Student: The target is the ribonuclease P protein component of Vibrio vulnificus.

Target sequence: MNTYAFNRELRLLTPEHYQNVFQQAHRAGSPHFTIIARNNNLSHPRLGLAVPKKQIKTAVGRNRFKRLARESFRNTQHQLPNKDFVVIAKKSAQDLSNEELFKLFDKLWHRLSRPSRG

Starting nanobody: EVQLVESGGGLVQPGGSLTLSCAASGFTDDSINDAWYRQAPGKKRELVAGINSDGSTEYMDSVKGRFTISRDNAKNSVYLQMNSLRAEDTAVYYCARFDFFPELPIFFLHWGQGTLVTVSS

Folding the sequences together gives this model.
């Protein structure tokens, strides 16, 4: 099994998983997308995606953003804290190149991996 | 007005099959997660199956291999195929949809009214 695979254990799969994050999320935002996070009680991070049609209107655009988000998470998973993460797309994300999106993802993952100030 | 309407419940013999349907209407966006829950008399409502926006699924242990959740985005419908039904599967089955509205922002878990499944000789 590839240790960088995006296994089902790494996914938010139920309404309760998502609801728990949204209740008490830490946030890292940008003009193009936001990542929210909440500590979990697992030995690994998990990922959920929210890519609203009102933000990215084409299915091709939404699927592209989801694919890039999953790839960035998959490749970063061993550096991420044990948190549940939800990536929330904004309209302008579709204007960025793949390289620009990956750099922005890396920045936001890093911000959410630091302990709170102090 | 958003609405989730379940159908397909009924009386079935042990070992039988049913397909539950959940028709969604009034929603302007794709769901983050759709799910089926059930509640037997005197028990807590429990997750039966869930399906993410990417199509990945989750099942409770007792239904794995017997039940299949699926979604048809063109019809705005979610299905639960139930095979090899047992008396313990008797319950009211509820469709649920988890949405996020970024402009407010709020998250919201929508519920249907439920459909009764009875597995009995």
């Amino acid at each position: 099994m590839n240790t960088y695979a995006f296994n089902r254990e790494l996914r938010l799969l139920t309404p309760e998983h998502y609801q728990n994050v949204f209740q008490q999320a830490h946030r890292a935002g940008s003009p193009h997308f936001t990542i929210i996070a909440r500590n979990n009680n697992l030995s690994h991070p998990r990922l959920g995606l929210a890519v609203p049609k009102k933000q990215i209107k084409t299915a091709v655009g939404r699927n592209r953003f989801k694919r890039l988000a999953r790839e960035s998470f998959r490749n970063t998973q061993h550096q991420l804290p044990n948190k549940d993460f939800v990536v929330i797309a904004k309209k302008s994300a579709q204007d960025l190149s793949n390289e620009e999106l990956f750099k922005l993802f890396d920045k936001l993952w890093h911000r959410l991996s630091r302990p709170s100030r102090g | 007005e958003v609405q989730l309407v379940e159908s397909g419940g009924g009386l079935v013999q042990p070992g039988g099959s049913l397909t539950l349907s959940c028709a969604a209407s009034g929603f302007t966006d794709d769901s983050i997660n759709d799910a089926w829950y059930r509640q037997a008399p005197g028990k807590k409502r429990e997750l039966v199956a869930g399906i993410n926006s990417d199509g990945s699924t989750e099942y409770m242990d007792s239904v794995k291999g017997r039940f299949t959740i699926s979604r048809d985005n063109a019809k705005n419908s979610v299905y639960l195929q139930m095979n090899s039904l047992r008396a313990e599967d008797t319950a009211v089955y509820y469709c649920a949809r988890f949405d996020f509205f970024p402009e407010l922002p709020i998250f919201f878990l929508h519920w249907g009214q439920g459909t009764l499944v009875t597995v009995s000789s």

All structures and binding effects here are computed predictions, not measurements. What does the first trial, D29->F/D54->S/F107->P, do?

Tutor: It is predicted to weaken binding. In the parent, binder D29 hydrogen-bonds to the backbone of target K53 and K54, binder F107 rests on target F22, and binder D54 is peripheral. The variant cannot be placed reliably, and no single substitution can be blamed.

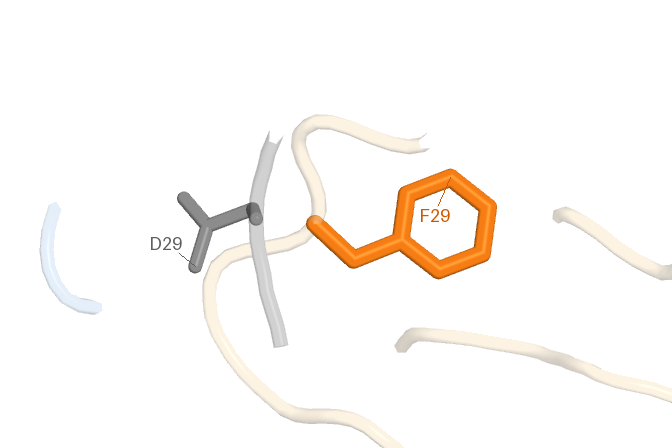
D29->F, with the old binder overlaid on the new pose; close-ups show old side chains gray, new ones orange and any target residues blue. Only one of the repeated predictions is pictured each time, with dashes for its possible hydrogen bonds; the discussion ignores those that don't recur across predictions.

Student: What about N52->T in CDR2?

Tutor: The modelled interaction gets weaker. The asparagine hydrogen-bonds to target Y18 and the L12 backbone. Shorter threonine may miss those partners, though its pose is uncertain.

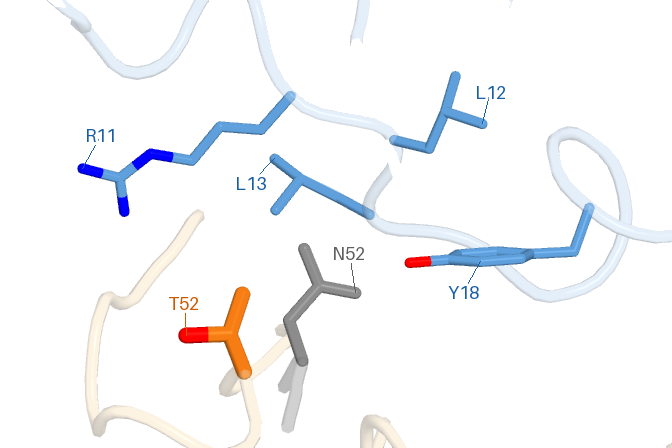
N52->T beside target R11, L12, L13 and Y18.

Student: And D30->T/I32->V/F98->Y?

Tutor: That is a poorer predicted binder, with no dependable pose. Threonine cannot keep aspartate's salt bridges to target K53 and R62, and the other substitutions alter hydrophobic side chains touching target Y18.

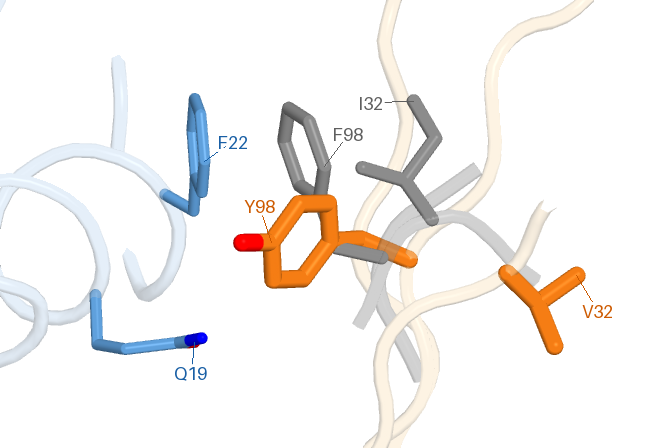
F98->Y and I32->V, overlaid near target Q19 and F22.

Student: How does I32->T/N52->T/E58->A fare?

Tutor: It is predicted to destabilize the complex. The new geometry is unclear, but alanine forfeits a salt bridge to target R8, and position 32 turns polar where isoleucine meets target Y18 and A50.

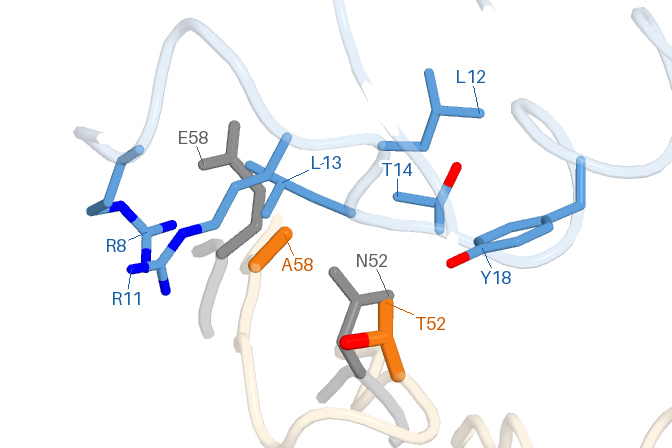
N52->T and E58->A with target R8, L13, T14 and Y18.

Student: What does G50->L do?

Tutor: Expect a weaker binder. The glycine only grazes target L13, and without a trustworthy pose for leucine, the contacts offer no explanation.

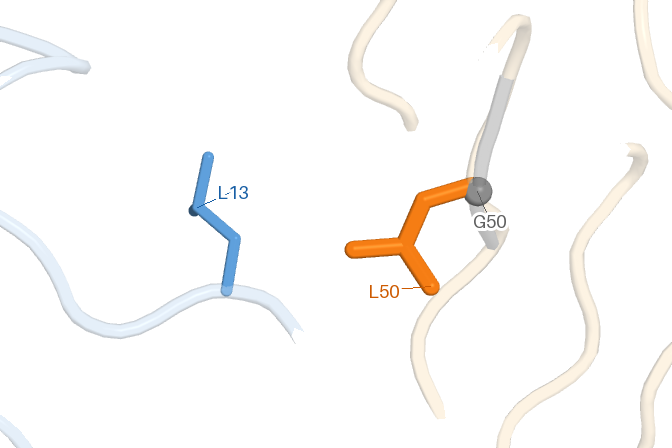
G50->L, overlaid beside target L13.

Student: And N33->F/S53->D/F107->L?

Tutor: The modelled interaction weakens. Binder N33 hydrogen-bonds to the backbone of target L13, where a ring might be too bulky. That is conjecture, since the pose is unsettled and the residues near target K66 and F22 also change.

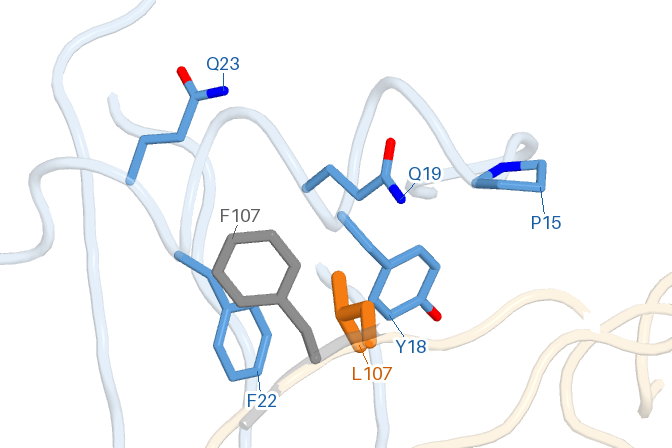
F107->L near target Y18, Q19 and F22.

Student: What about T57->A?

Tutor: It is a slightly poorer predicted binder. The threonine bonds to target R8 through its backbone, which alanine could also do, so with no reliable pose the cause stays open.

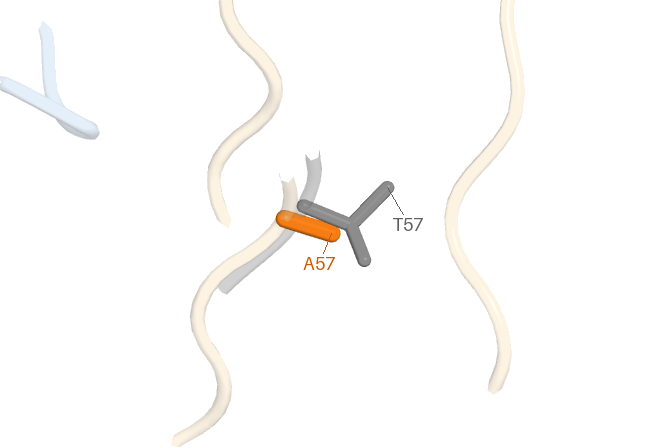
T57->A in the binder.

Student: And D29->F/N52->T/F107->Y?

Tutor: This is predicted to weaken binding, so the start remains the parent. It replaces two hydrogen-bonding residues and adds a hydroxyl to the ring contacting target F22, but the new arrangement is uncertain.

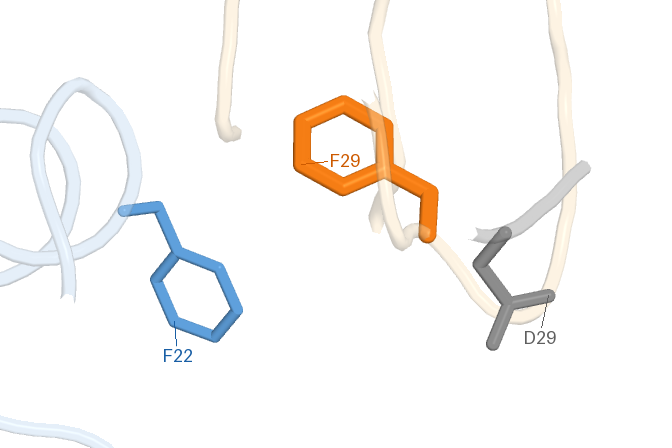
D29->F, overlaid on the new pose near target F22.

Student: What happens with N33->V/E58->Q/F107->M?

Tutor: The modelled interaction gets stronger, and this becomes the parent. Valine trades a hydrogen bond for packing against target L13, T14, P15 and Y18, while methionine reaches target Q19 as well as F22. Better nonpolar contact may outweigh losing the salt bridge to target R8 and binder N52's bond to target Y18.

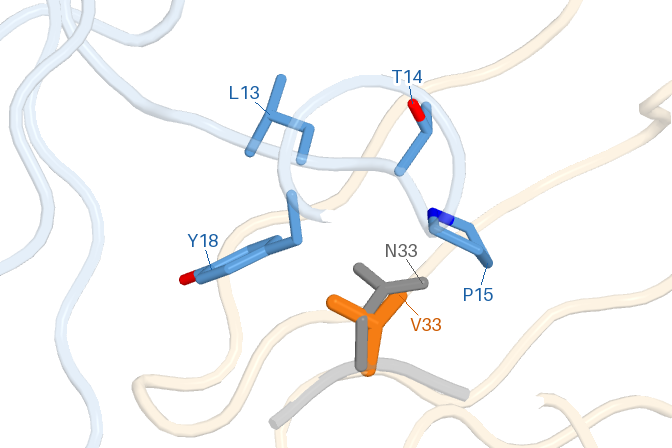
N33->V among target L13, T14, P15 and Y18.

Student: And M107->P in CDR3?

Tutor: It is predicted to stabilize the complex and is carried forward. Proline keeps target F22 but loses Q19, while binder F100 shifts from target F22 to A50 and P52. Proline's rigidity may help shape the loop.

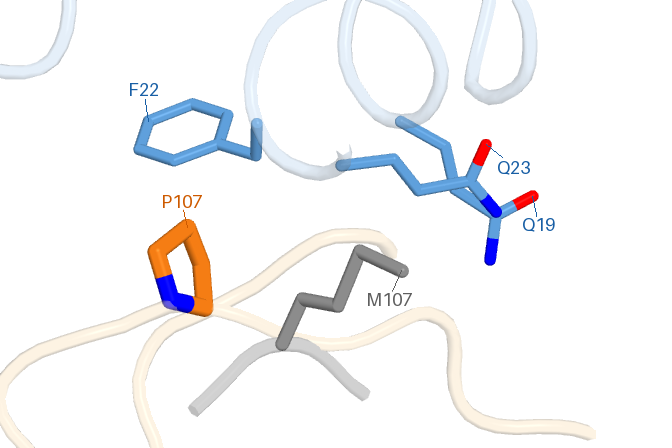
M107->P near target Q19, F22 and Q23.

Student: What about F100->I?

Tutor: This is a better predicted binder and the new parent. The ring touches target A50 and P52, whereas isoleucine touches F22 and A50, leaving target P52 to binder P102. The smaller, branched side chain probably fits this hydrophobic patch better.

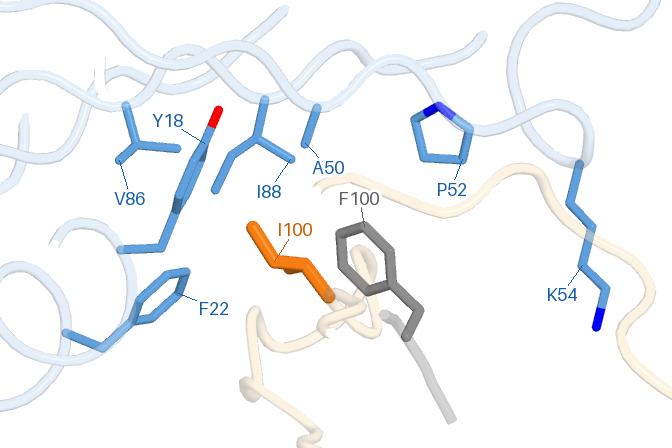
F100->I with target Y18, F22, A50 and P52.

Student: How about I32->P in CDR1?

Tutor: The modelled interaction gets far weaker. Proline retains target Y18 but loses A50, and binder S56 loses its hydrogen bond to target R11. Besides offering less reach, proline may distort this loop's backbone.

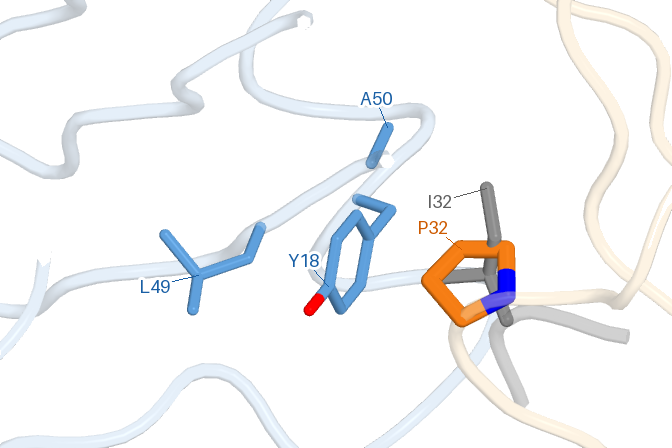
I32->P beside target Y18, L49 and A50.

Student: And D29->F alone?

Tutor: It is expected to be a weaker binder. Aspartate lies against target P52 and K53 and bonds to the K53 backbone, while phenylalanine merely leans on target K54. This basic loop seems to suit a small hydrogen-bond acceptor.

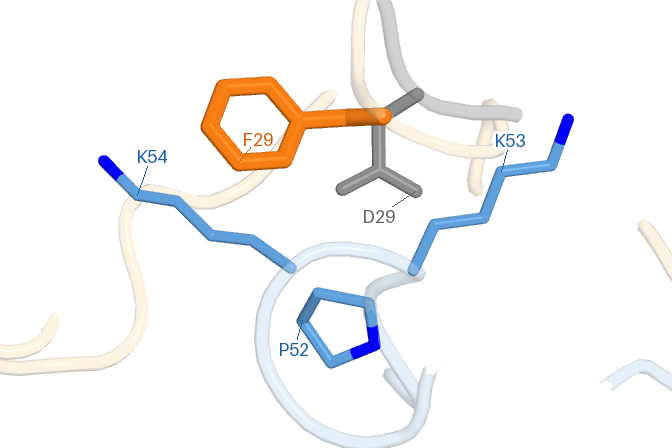
D29->F beside target P52, K53 and K54.

Student: What does D29->L/F98->L/P105->G do?

Tutor: It is predicted to destabilize the complex. Binder L29 loses hold of the target's basic loop, and glycine gives up most of proline's contact with target F22 and I88. Binder L98 keeps the ring's partners, making it a less likely cause.

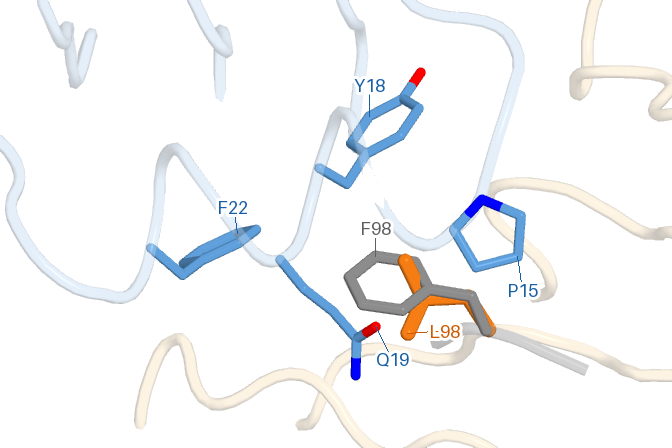
F98->L with target P15, Y18, Q19 and F22.

Student: And D29->F/F98->L/P102->G?

Tutor: Predicted binding is about unchanged, and the parent stays. Position 29 loses its hydrogen bond, leucine touches only target Y18, and glycine releases target P52. A new salt bridge from binder D30 to target K66 may help compensate.

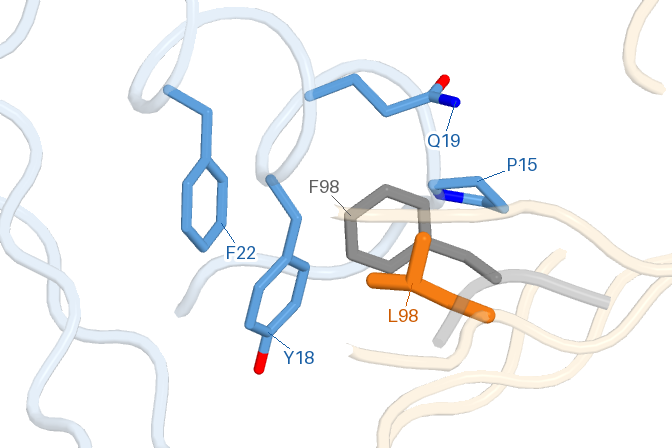
F98->L near target P15, Y18, Q19 and F22.

Student: What about N52->F/F98->L/P107->L?

Tutor: It is predicted to strengthen binding slightly and becomes the parent. Binder F52 swaps a bond to the target L12 backbone for contact with L13 and Y18. Binder L98 loses target Q19, which binder L107 picks up along with Y18, and binder D54 gains a salt bridge to target R70. The credit cannot be divided.

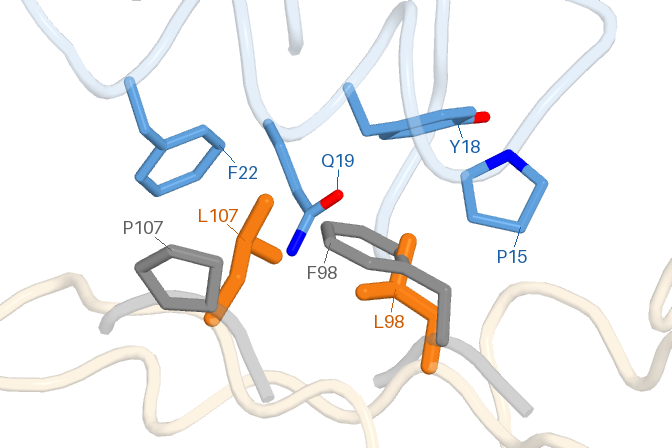
F98->L and P107->L with target P15, Y18, Q19 and F22.

Student: And F52->T/Q58->E/L107->P?

Tutor: That is a slightly better predicted binder, also carried forward. Glutamate restores the salt bridge to target R8, perhaps offsetting the contact with target Y18 that threonine and proline both surrender. Threonine alone fares poorly in the starting design, so it may be tolerated here rather than helpful.

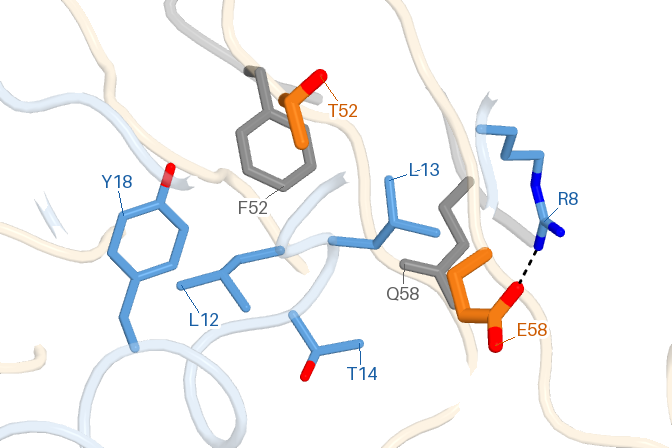
Q58->E and F52->T with target R8, L13, T14 and Y18.

Student: How does T28->A/G50->I/S56->Q fare?

Tutor: The modelled interaction is essentially level, so the parent is kept. Alanine meets target K54, isoleucine covers target L13 and T14, and glutamine hydrogen-bonds to target R8 instead of R11. Binder V33 and E58 lose target T14, possibly cancelling the gains.

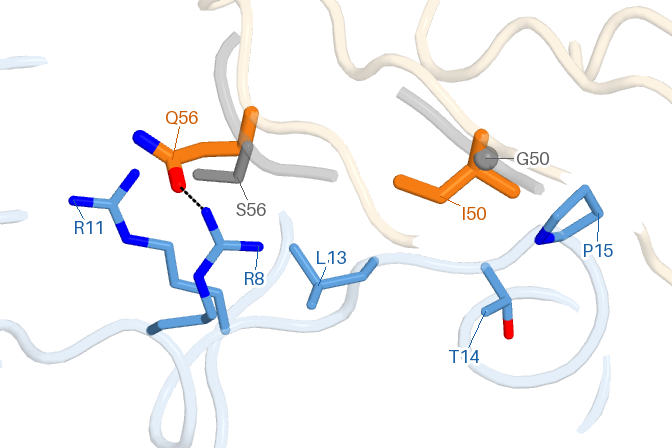
S56->Q and G50->I near target R8, R11, L13 and T14.

Student: Which design is best overall?

Tutor: The one carrying N33->V/N52->T/F98->L/F100->I/F107->P, which is expected to be a far stronger binder than the start.

Its sequence: EVQLVESGGGLVQPGGSLTLSCAASGFTDDSIVDAWYRQAPGKKRELVAGITSDGSTEYMDSVKGRFTISRDNAKNSVYLQMNSLRAEDTAVYYCARLDIFPELPIPFLHWGQGTLVTVSS

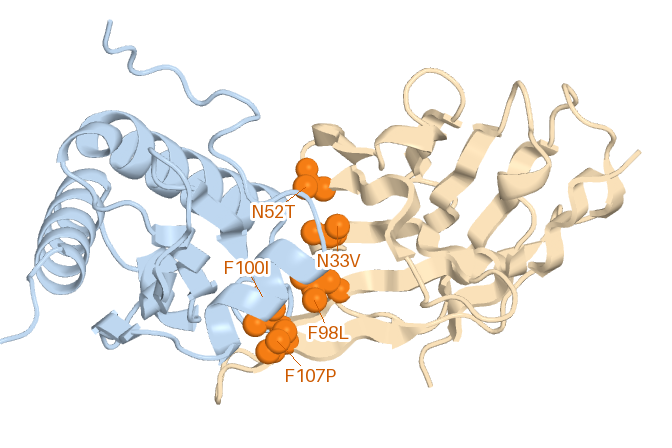
The final complex, with target pale blue, binder pale orange and side chains differing from the start as orange spheres.

Student: What does this target want from a binder?

Tutor: The predictions favor a compact hydrophobic center. Binder I32, V33, L98 and I100 gather around target Y18, while binder P105 and P107 cover target F22. Isoleucine over phenylalanine at 100 and proline over methionine at 107 have the clearest support, from single substitutions.

Around that center, they favor acidic side chains facing the basic rim: binder D29 at the backbone of target K53 and K54, D30 at target K53 and R62, D54 at target R11 and R70, and E58 at target R8.

They argue against proline at binder position 32 above all, and generally against large hydrophobic residues at 29. Position 52 appears to depend on its neighbors, and extra contact may achieve little when it displaces existing packing.